# Two helices around a tryptophan: a minibinder for a plant dehydratase

A tryptophan stood at the centre of this site, touched by both long helices of a 93-residue minibinder. It belonged to the target, a sequence from a flowering-plant very-long-chain (3R)-3-hydroxyacyl-CoA dehydratase.

Target: MAGVLSVLRRIYLTLYNWIVFFGWFQVFYLAVKTLKESGHEHVYDAVEKPLLLAQTAAILEVTLTMAM

Starting binder: QQEEEEEEEEEEELILALLRRLNILTALIPFLIEELIDAAASSSSGGGGSSERFRIIKEMAIEKLKAKFEVSVKLFALLKKAKEKKARRRQQQ

Predicted structure:
């Protein structure tokens, strides 16, 4: 059973790591797209919610990494 | 009018610089985390050398994660400032 928990923990950490990556990539994509199409003053409205979610996840990511 | 255009160009250039830095950090961090996970597994089976590798990678990962968060905070503040400037100009017209 201990080996199964270690494998599950590794899989969980790997998935979380890449899910957070794609979250940040989505923010980057929306920012660049809006910058090209509408101008920098409209970028805030386009990315506000996903950026807040990504920042919240980043705090958790730092905390989990420090606990390792 | 020319002053407004120059200000907007300077703001856009700063936003682009923060986005570039954010992108570099976003691309780097998942590979650092994967190496950290591998190092943690190796340190349980290895000697002192494996523990040192884990410590070094952990310190690098935390540094880059904190840098990414700081860049994102600066970017968010700058974007909010740009929105508020536009709202203020519309109110004055």
């Amino acid at each position: 059973m201990a080996g199964v928990l270690s494998v599950l923990r590794r899989i969980y950490l790997t998935l979380y790591n890449w899910i957070v990556f794609f979250g940040w990539f989505q923010v980057f994509y929306l920012a660049v797209k809006t910058l090209k199409e509408s101008g920098h003053e409209h970028v805030y409205d386009a990315v506000e919610k996903p950026l807040l979610l990504a920042q919240t996840a980043a705090i958790l990511e730092v905390t989990l990494t420090m606990a390792m | 009018q020319q002053e407004e255009e120059e200000e907007e160009e300077e703001e856009e250039e700063l936003i682009l610089a923060l986005l570039r830095r954010l992108n570099i950090l976003t691309a780097l961090i998942p590979f650092l985390i994967e190496e950290l996970i591998d190092a943690a597994a190796s340190s349980s089976s290895g000697g002192g050398g494996s523990s040192e590798r884990f410590r070094i990678i952990k310190e690098m990962a935390i540094e880059k994660l904190k840098a990414k968060f700081e860049v994102s905070v600066k970017l968010f503040a700058l974007l909010k400032k740009a929105k508020e400037k536009k709202a203020r100009r519309r109110q004055q017209q």

All structures and outcomes here were computed, and none was measured. Each design was compared with its parent, the best binder so far. Swapped residues belonged to the binder, and the partners they touched, such as that central Trp24, to the target.

## Trp19, Ile30, Lys36 and Gln62

The first design put tryptophan in place of Leu19, isoleucine in place of Pro30, lysine in place of Leu36 and glutamine in place of Ile62. The old residues had touched, respectively, target Phe28 and Ala31; Asn17, Trp18 and Phe21; Met68; and Thr65 and Met66. Predicted affinity fell sharply. No reliable complex emerged, and the four swaps could not be judged separately.

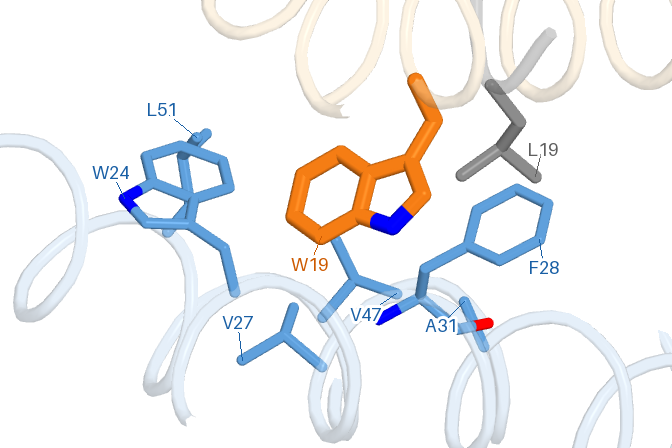
Tryptophan (orange) in place of Leu19 (gray), near target Trp24, Phe28 and Ala31 (blue). Here and below, any dashes link polar atoms that lie close in one sampled model; the text counts only contacts that most of the models share.

## Val65

Valine went in place of Leu65, which lay against target Glu61, Val62 and Thr65. The variant was predicted to bind about equally well. Valine kept Glu61 and Val62 but lost Thr65, suggesting that leucine's extra reach contributed little.

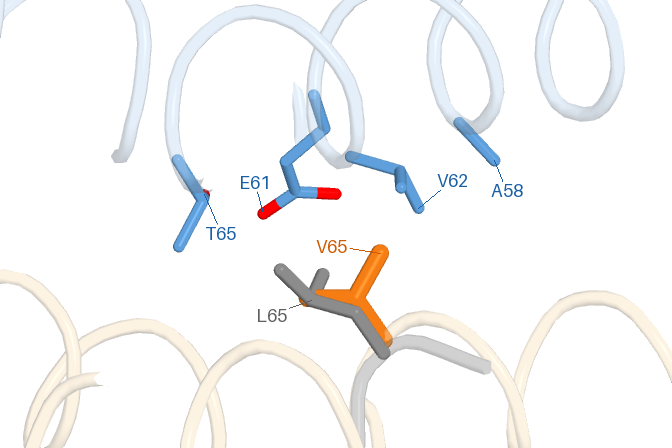
Valine in place of Leu65, beside target Glu61, Val62 and Thr65.

## Arg19

Arginine in place of Leu19 altered the first helix where it met target Phe28 and Ala31. In silico, affinity dropped steeply. The binding mode became uncertain, probably because this nonpolar patch offered nothing to compensate a buried charge.

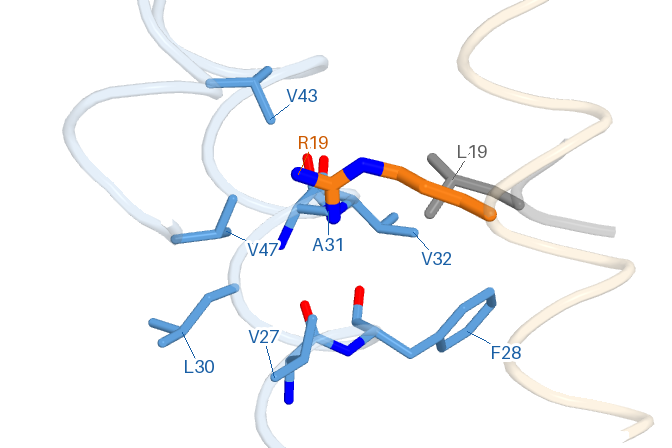
Arginine in place of Leu19, overlaid on the parent's pose near target Phe28 and Ala31.

## Tyr73

Tyrosine went in place of Val73, which only grazed target Gln55. Relative to the parent, predicted affinity was lowered. No dependable pose was found, and so slight an original contact did not explain the loss.

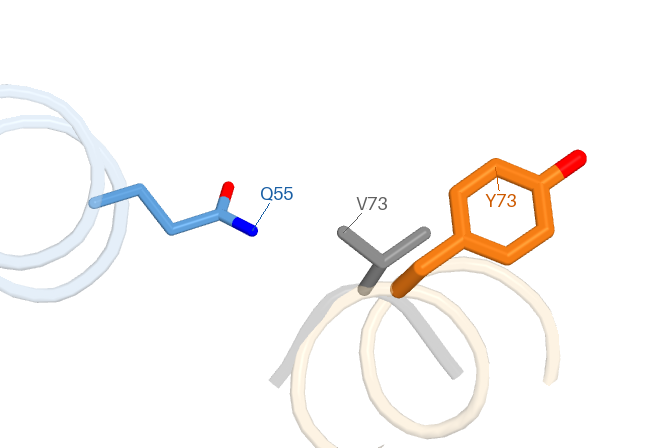
Tyrosine in place of Val73, near target Gln55.

## Arg34

Arginine went in place of Glu34, which touched target Thr14 and hydrogen-bonded to Trp18. This variant was expected to bind less well. Its placement was uncertain, but repulsion from nearby target Arg10 was a plausible cause.

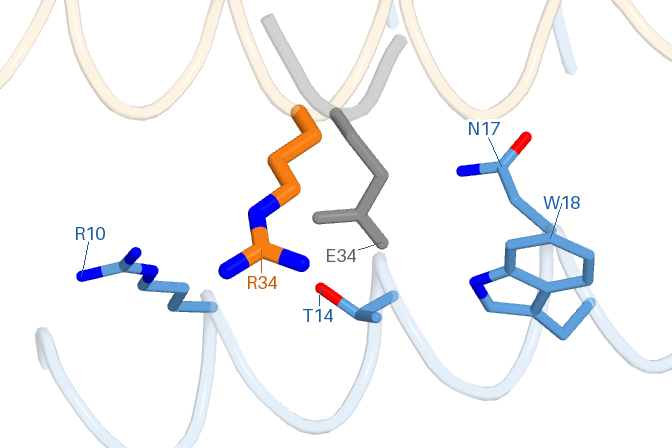
Arginine in place of Glu34, near target Arg10, Thr14 and Trp18.

## Gly36 and Ile65

Glycine in place of Leu36, a partner of target Met68, accompanied isoleucine in place of Leu65, beside Glu61, Val62 and Thr65. Computed affinity was far lower, with no convincing complex. Since the similarly branched valine had been tolerated at 65, suspicion fell on glycine, which removes a side chain and tends to destabilize helices, but it was not tested alone.

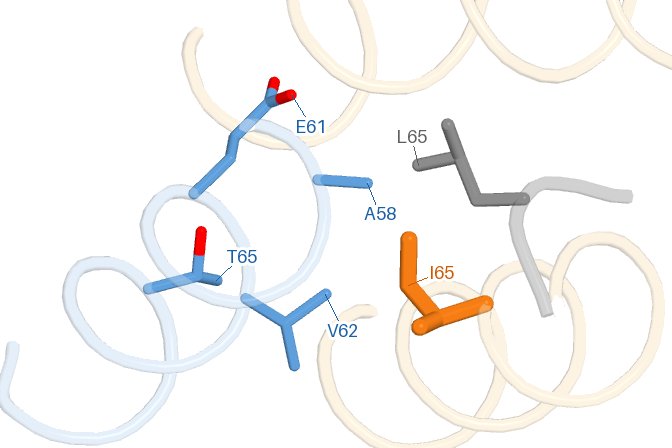
Isoleucine in place of Leu65, near target Glu61, Val62 and Thr65.

## Lys65

Lysine in place of Leu65 brought a positive charge toward target Glu61, Val62 and Thr65. Predicted affinity rose, and this design became the parent. Lysine hydrogen-bonded to Thr65. Its flexible stem and charged tip probably suited this partly polar, acidic surface better than leucine or valine.

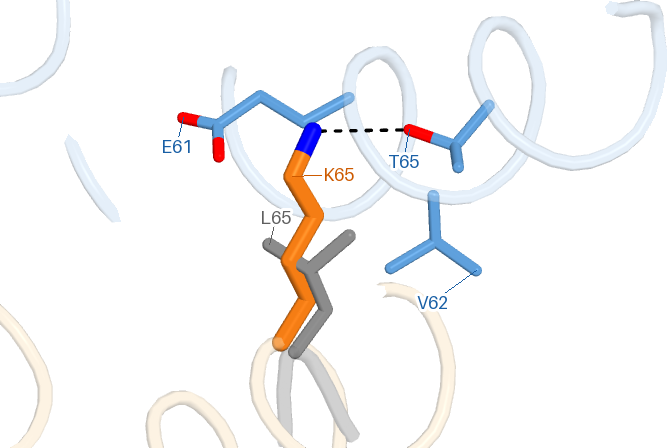
Lysine in place of Leu65, beside target Glu61, Val62 and Thr65.

## Asp8, Leu15, Arg68 and Met79

Aspartate in place of Glu8 and leucine in place of Ile15 changed two neighbours of target His40. With them came arginine in place of Lys68, which rested on Trp24, and methionine in place of Leu79, which touched Val43 and Tyr44. The variant was predicted to bind better, and all four swaps were carried forward.

The old partners remained, while Leu15 added Leu35, Met79 added Val47, and Arg68 formed a salt bridge with Glu61. These gains apparently outweighed losses elsewhere, including a salt bridge from binder Lys86 to target Glu41, though no single swap could be credited.

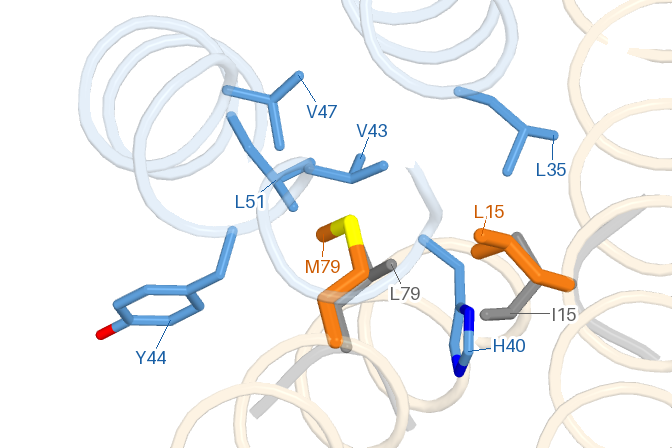
Methionine in place of Leu79 and leucine in place of Ile15, near target Leu35, His40, Val43, Tyr44 and Val47.

## Tyr19

Tyrosine went in place of Leu19, against target Phe28 and Ala31. Modelled affinity fell a long way. Tyrosine kept only Ala31, and despite new contacts elsewhere, binder Asp8, Glu11 and Glu12 lost their hold on target His40 and Leu35. Every replacement tried at 19 had been larger and more polar than leucine, suggesting a snug hydrophobic seat.

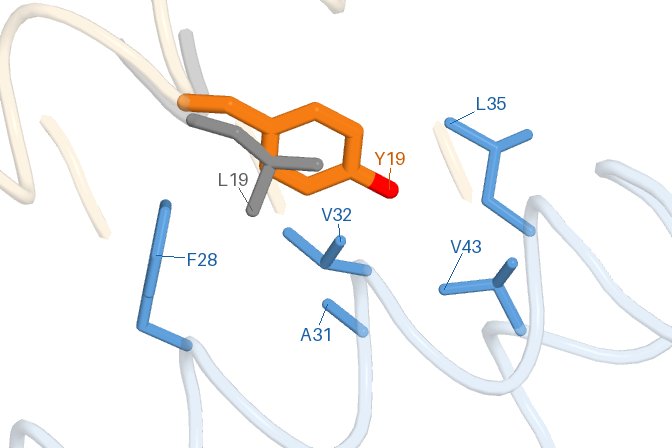
Tyrosine in place of Leu19, near target Phe28, Ala31 and Leu35.

## Gln38, Tyr40, Asn58 and Tyr79

This design had glutamine in place of Asp38, tyrosine in place of Ala40, asparagine in place of Lys58 and tyrosine in place of Met79. Asp38 had salt-bridged target Arg10, Ala40 had no steady partner, Lys58 had hydrogen-bonded to the Met66 backbone, and Met79 had touched Val43, Tyr44 and Val47. Predicted affinity was greatly reduced, and no trustworthy pose remained. Lost polar anchors or crowding by the rings could have been responsible.

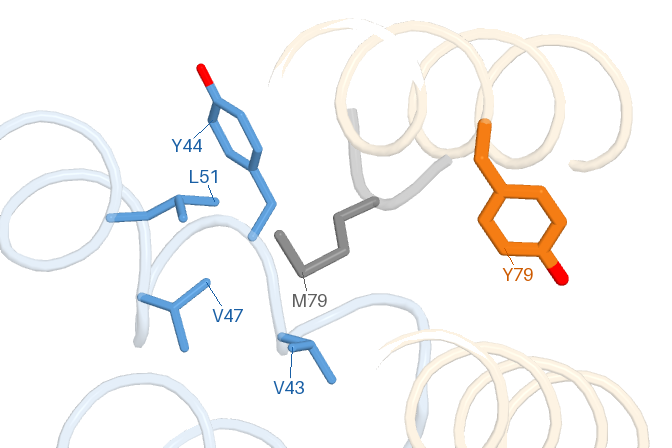
Tyrosine in place of Met79, overlaid on the parent's pose near target Val43, Tyr44 and Val47.

## Gln30 and Ala83

Glutamine went in place of Pro30, which touched target Trp18 and Phe21 and made a backbone hydrogen bond to Asn17. Alanine went in place of Lys83, which touched Tyr44 and salt-bridged Asp45. The variant was expected to bind about as well as the parent, which was retained. Gln30 kept all three partners, whereas Ala83 kept only Tyr44. The salt bridge seemed dispensable, unless glutamine offset its loss.

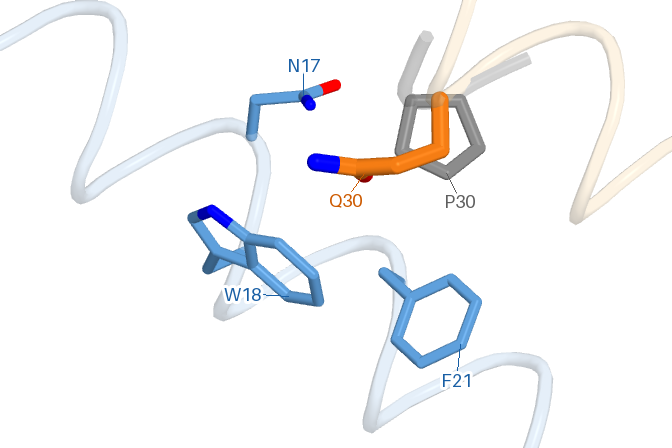
Glutamine in place of Pro30, beside target Asn17, Trp18 and Phe21.

## Ser30, Phe58, Leu65 and Ile76

Serine went in place of Pro30, phenylalanine in place of Lys58, leucine in place of Lys65 and isoleucine in place of Phe76. Pro30 had met target Asn17, Trp18 and Phe21; the lysines had bonded to Met66, Glu61 and Thr65; and Phe76 had covered Tyr44, Leu51 and Leu52. In silico, affinity declined severely. Ser30 lost both aromatic partners, the lysines' polar bonds vanished, and Ile76 kept only Leu51. The damage may have been cumulative.

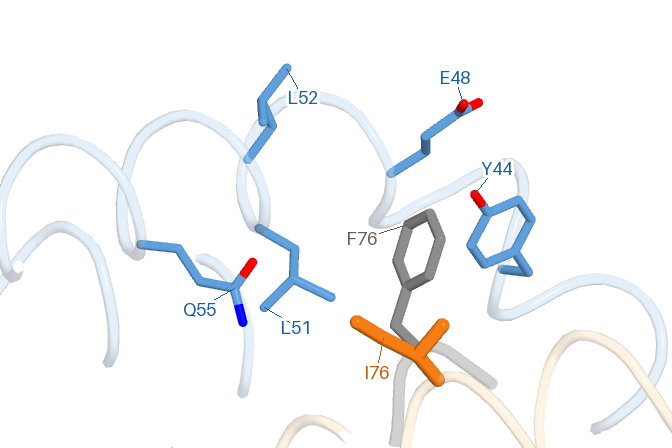
Isoleucine in place of Phe76, near target Tyr44, Leu51 and Leu52.

## Asp11, Asn68, Tyr80 and Glu86

Next came aspartate in place of Glu11, asparagine in place of Arg68, tyrosine in place of Lys80 and glutamate in place of Lys86. The old residues had engaged, respectively, target His40; Trp24 and Glu61; Tyr44; and Glu41 and His42. Predicted affinity was much lower, without a credible complex. Removing three positive charges near an acidic stretch of target, and adding a negative one, may have contributed.

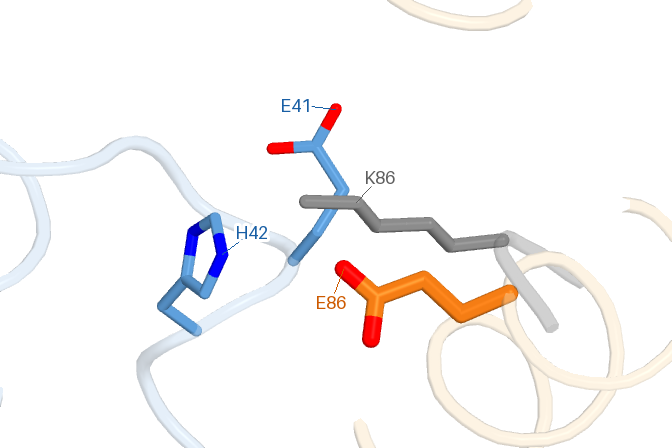
Glutamate in place of Lys86, overlaid on the parent's pose near target Glu41 and His42.

## Asp72 and Asp76

Aspartate went in place of Ser72, which touched target Trp24 and hydrogen-bonded to Gln55, and in place of Phe76, against Tyr44, Leu51 and Leu52. The variant was predicted to bind far more weakly and had no well-defined pose. Stripping water from two carboxylates beside largely nonpolar residues was probably costly.

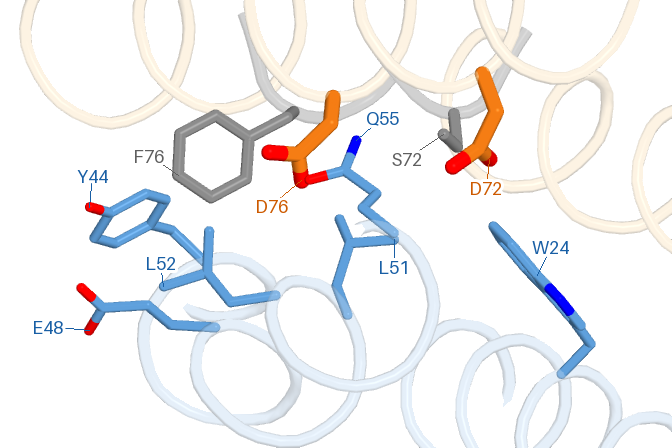
Aspartates in place of Ser72 and Phe76, overlaid on the parent's pose near target Trp24, Leu51 and Gln55.

## Thr72

Threonine in place of Ser72 added one methyl group beside target Trp24 and Gln55. Computed affinity fell sharply. Threonine kept both partners and added Leu51, although the backbone hydrogen bond to Gln55 disappeared. The contacts did not explain so large a loss; perhaps a branched side chain fitted poorly here.

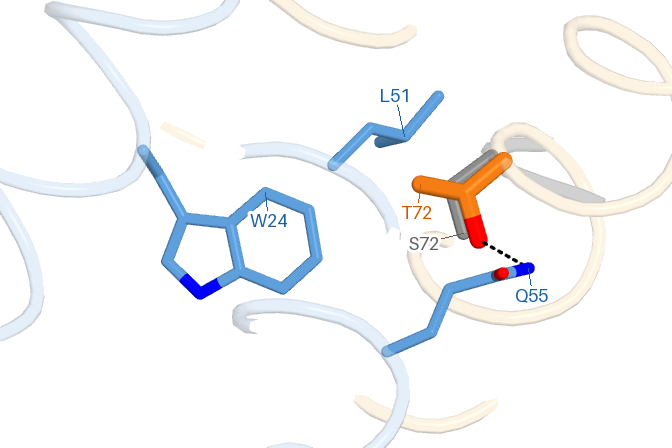
Threonine in place of Ser72, beside target Trp24, Leu51 and Gln55.

## Ser11 and Gln69

Serine went in place of Glu11, which hydrogen-bonded to target His40, and glutamine in place of Phe69, which lay against Gln55 and Ile59. Predicted affinity decreased. Ser11 scarcely reached His40 and Gln69 lost Ile59, so either swap could have been at fault.

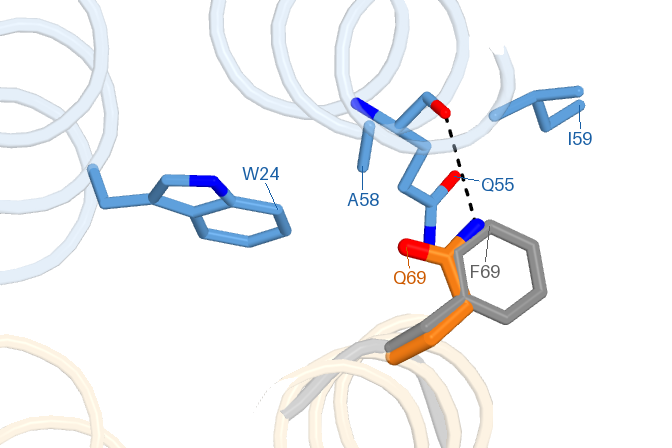
Glutamine in place of Phe69, near target Gln55 and Ile59.

## Glu8 and Ile15

Glutamate in place of Asp8, beside target His40, and isoleucine in place of Leu15, beside Leu35 and His40, restored two starting residues. The variant was expected to bind about equally well, and the parent stayed. Glu8 only brushed His40, and Ile15 lost Leu35. The earlier four-swap gain therefore probably owed more to Arg68, Met79 or both.

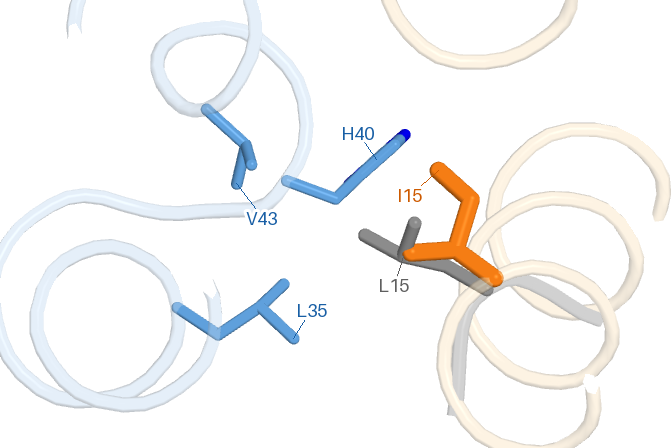
Isoleucine in place of Leu15, near target Leu35 and His40.

## Gln34 and Gln76

Glutamine went in place of Glu34, which hydrogen-bonded to target Trp18, and in place of Phe76, which covered Tyr44, Leu51 and Leu52. In silico, affinity increased, and both swaps were carried forward.

Gln34 hydrogen-bonded to Thr14, while Gln76 kept Leu51 and hydrogen-bonded to Gln55. Binder Lys65 lost its salt bridge to Glu61, and Ser72 its backbone bond to Gln55. Neutral amides may have supplied hydrogen bonds without the penalties suspected for arginine at 34 and aspartate at 76, although neither glutamine was tested alone.

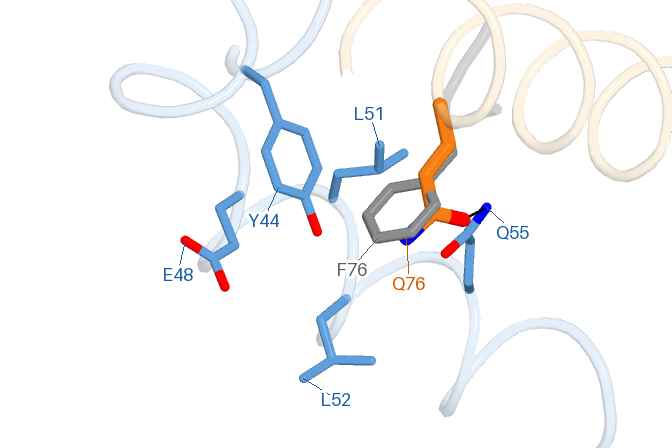
Glutamine in place of Phe76, near target Tyr44, Leu51 and Gln55.

## Thr24

Threonine went in place of binder Ile24, which had no lasting contact with the target. Predicted affinity was greatly lowered, and the pose became unreliable. Interface contacts offered no explanation; isoleucine may have supported the binder's own fold.

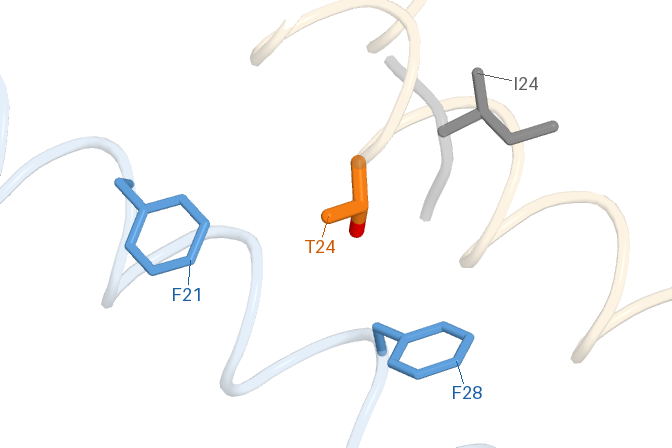
Threonine in place of Ile24, overlaid on the parent's pose near target Phe21 and Phe28.

## What the target asked of a binder

The best design carried Asp8, Leu15, Gln34, Lys65, Arg68, Gln76 and Met79. It had a confidently modelled interface and was predicted to bind far better than the starting binder.

Final binder: QQEEEEEDEEEEELLLALLRRLNILTALIPFLIQELIDAAASSSSGGGGSSERFRIIKEMAIEKKKARFEVSVKLQALMKKAKEKKARRRQQQ

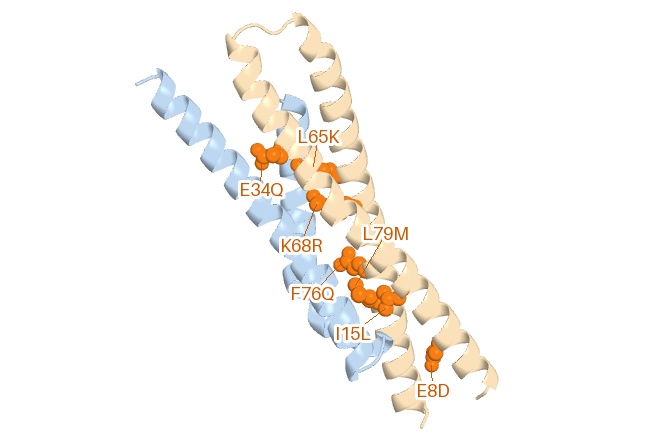
The final complex, with the target pale blue, the binder pale orange and side chains that differ from the start as orange spheres.

Along the first helix, the predictions favored leucine at 19 against target Phe28 and Ala31, within a nonpolar face running from Leu35 to Met68. Along the second, they favored a small serine at 72 beside Trp24 and Gln55, and a long cation at 65 near Glu61 and Thr65. With support only from combined swaps, they also favored arginine at 68 across Trp24 and Glu61, flexible methionine at 79 against Val43, Tyr44 and Val47, and neutral hydrogen-bonding amides at 34 and 76. Positions 8, 15, 30 and 83 allowed some latitude.

The predictions disfavored bulk or charge at 19, arginine at 34, tyrosine at 73, paired aspartates at 72 and 76, and even threonine at 72. They also favored keeping binder Ile24, despite its lack of a steady partner on the target.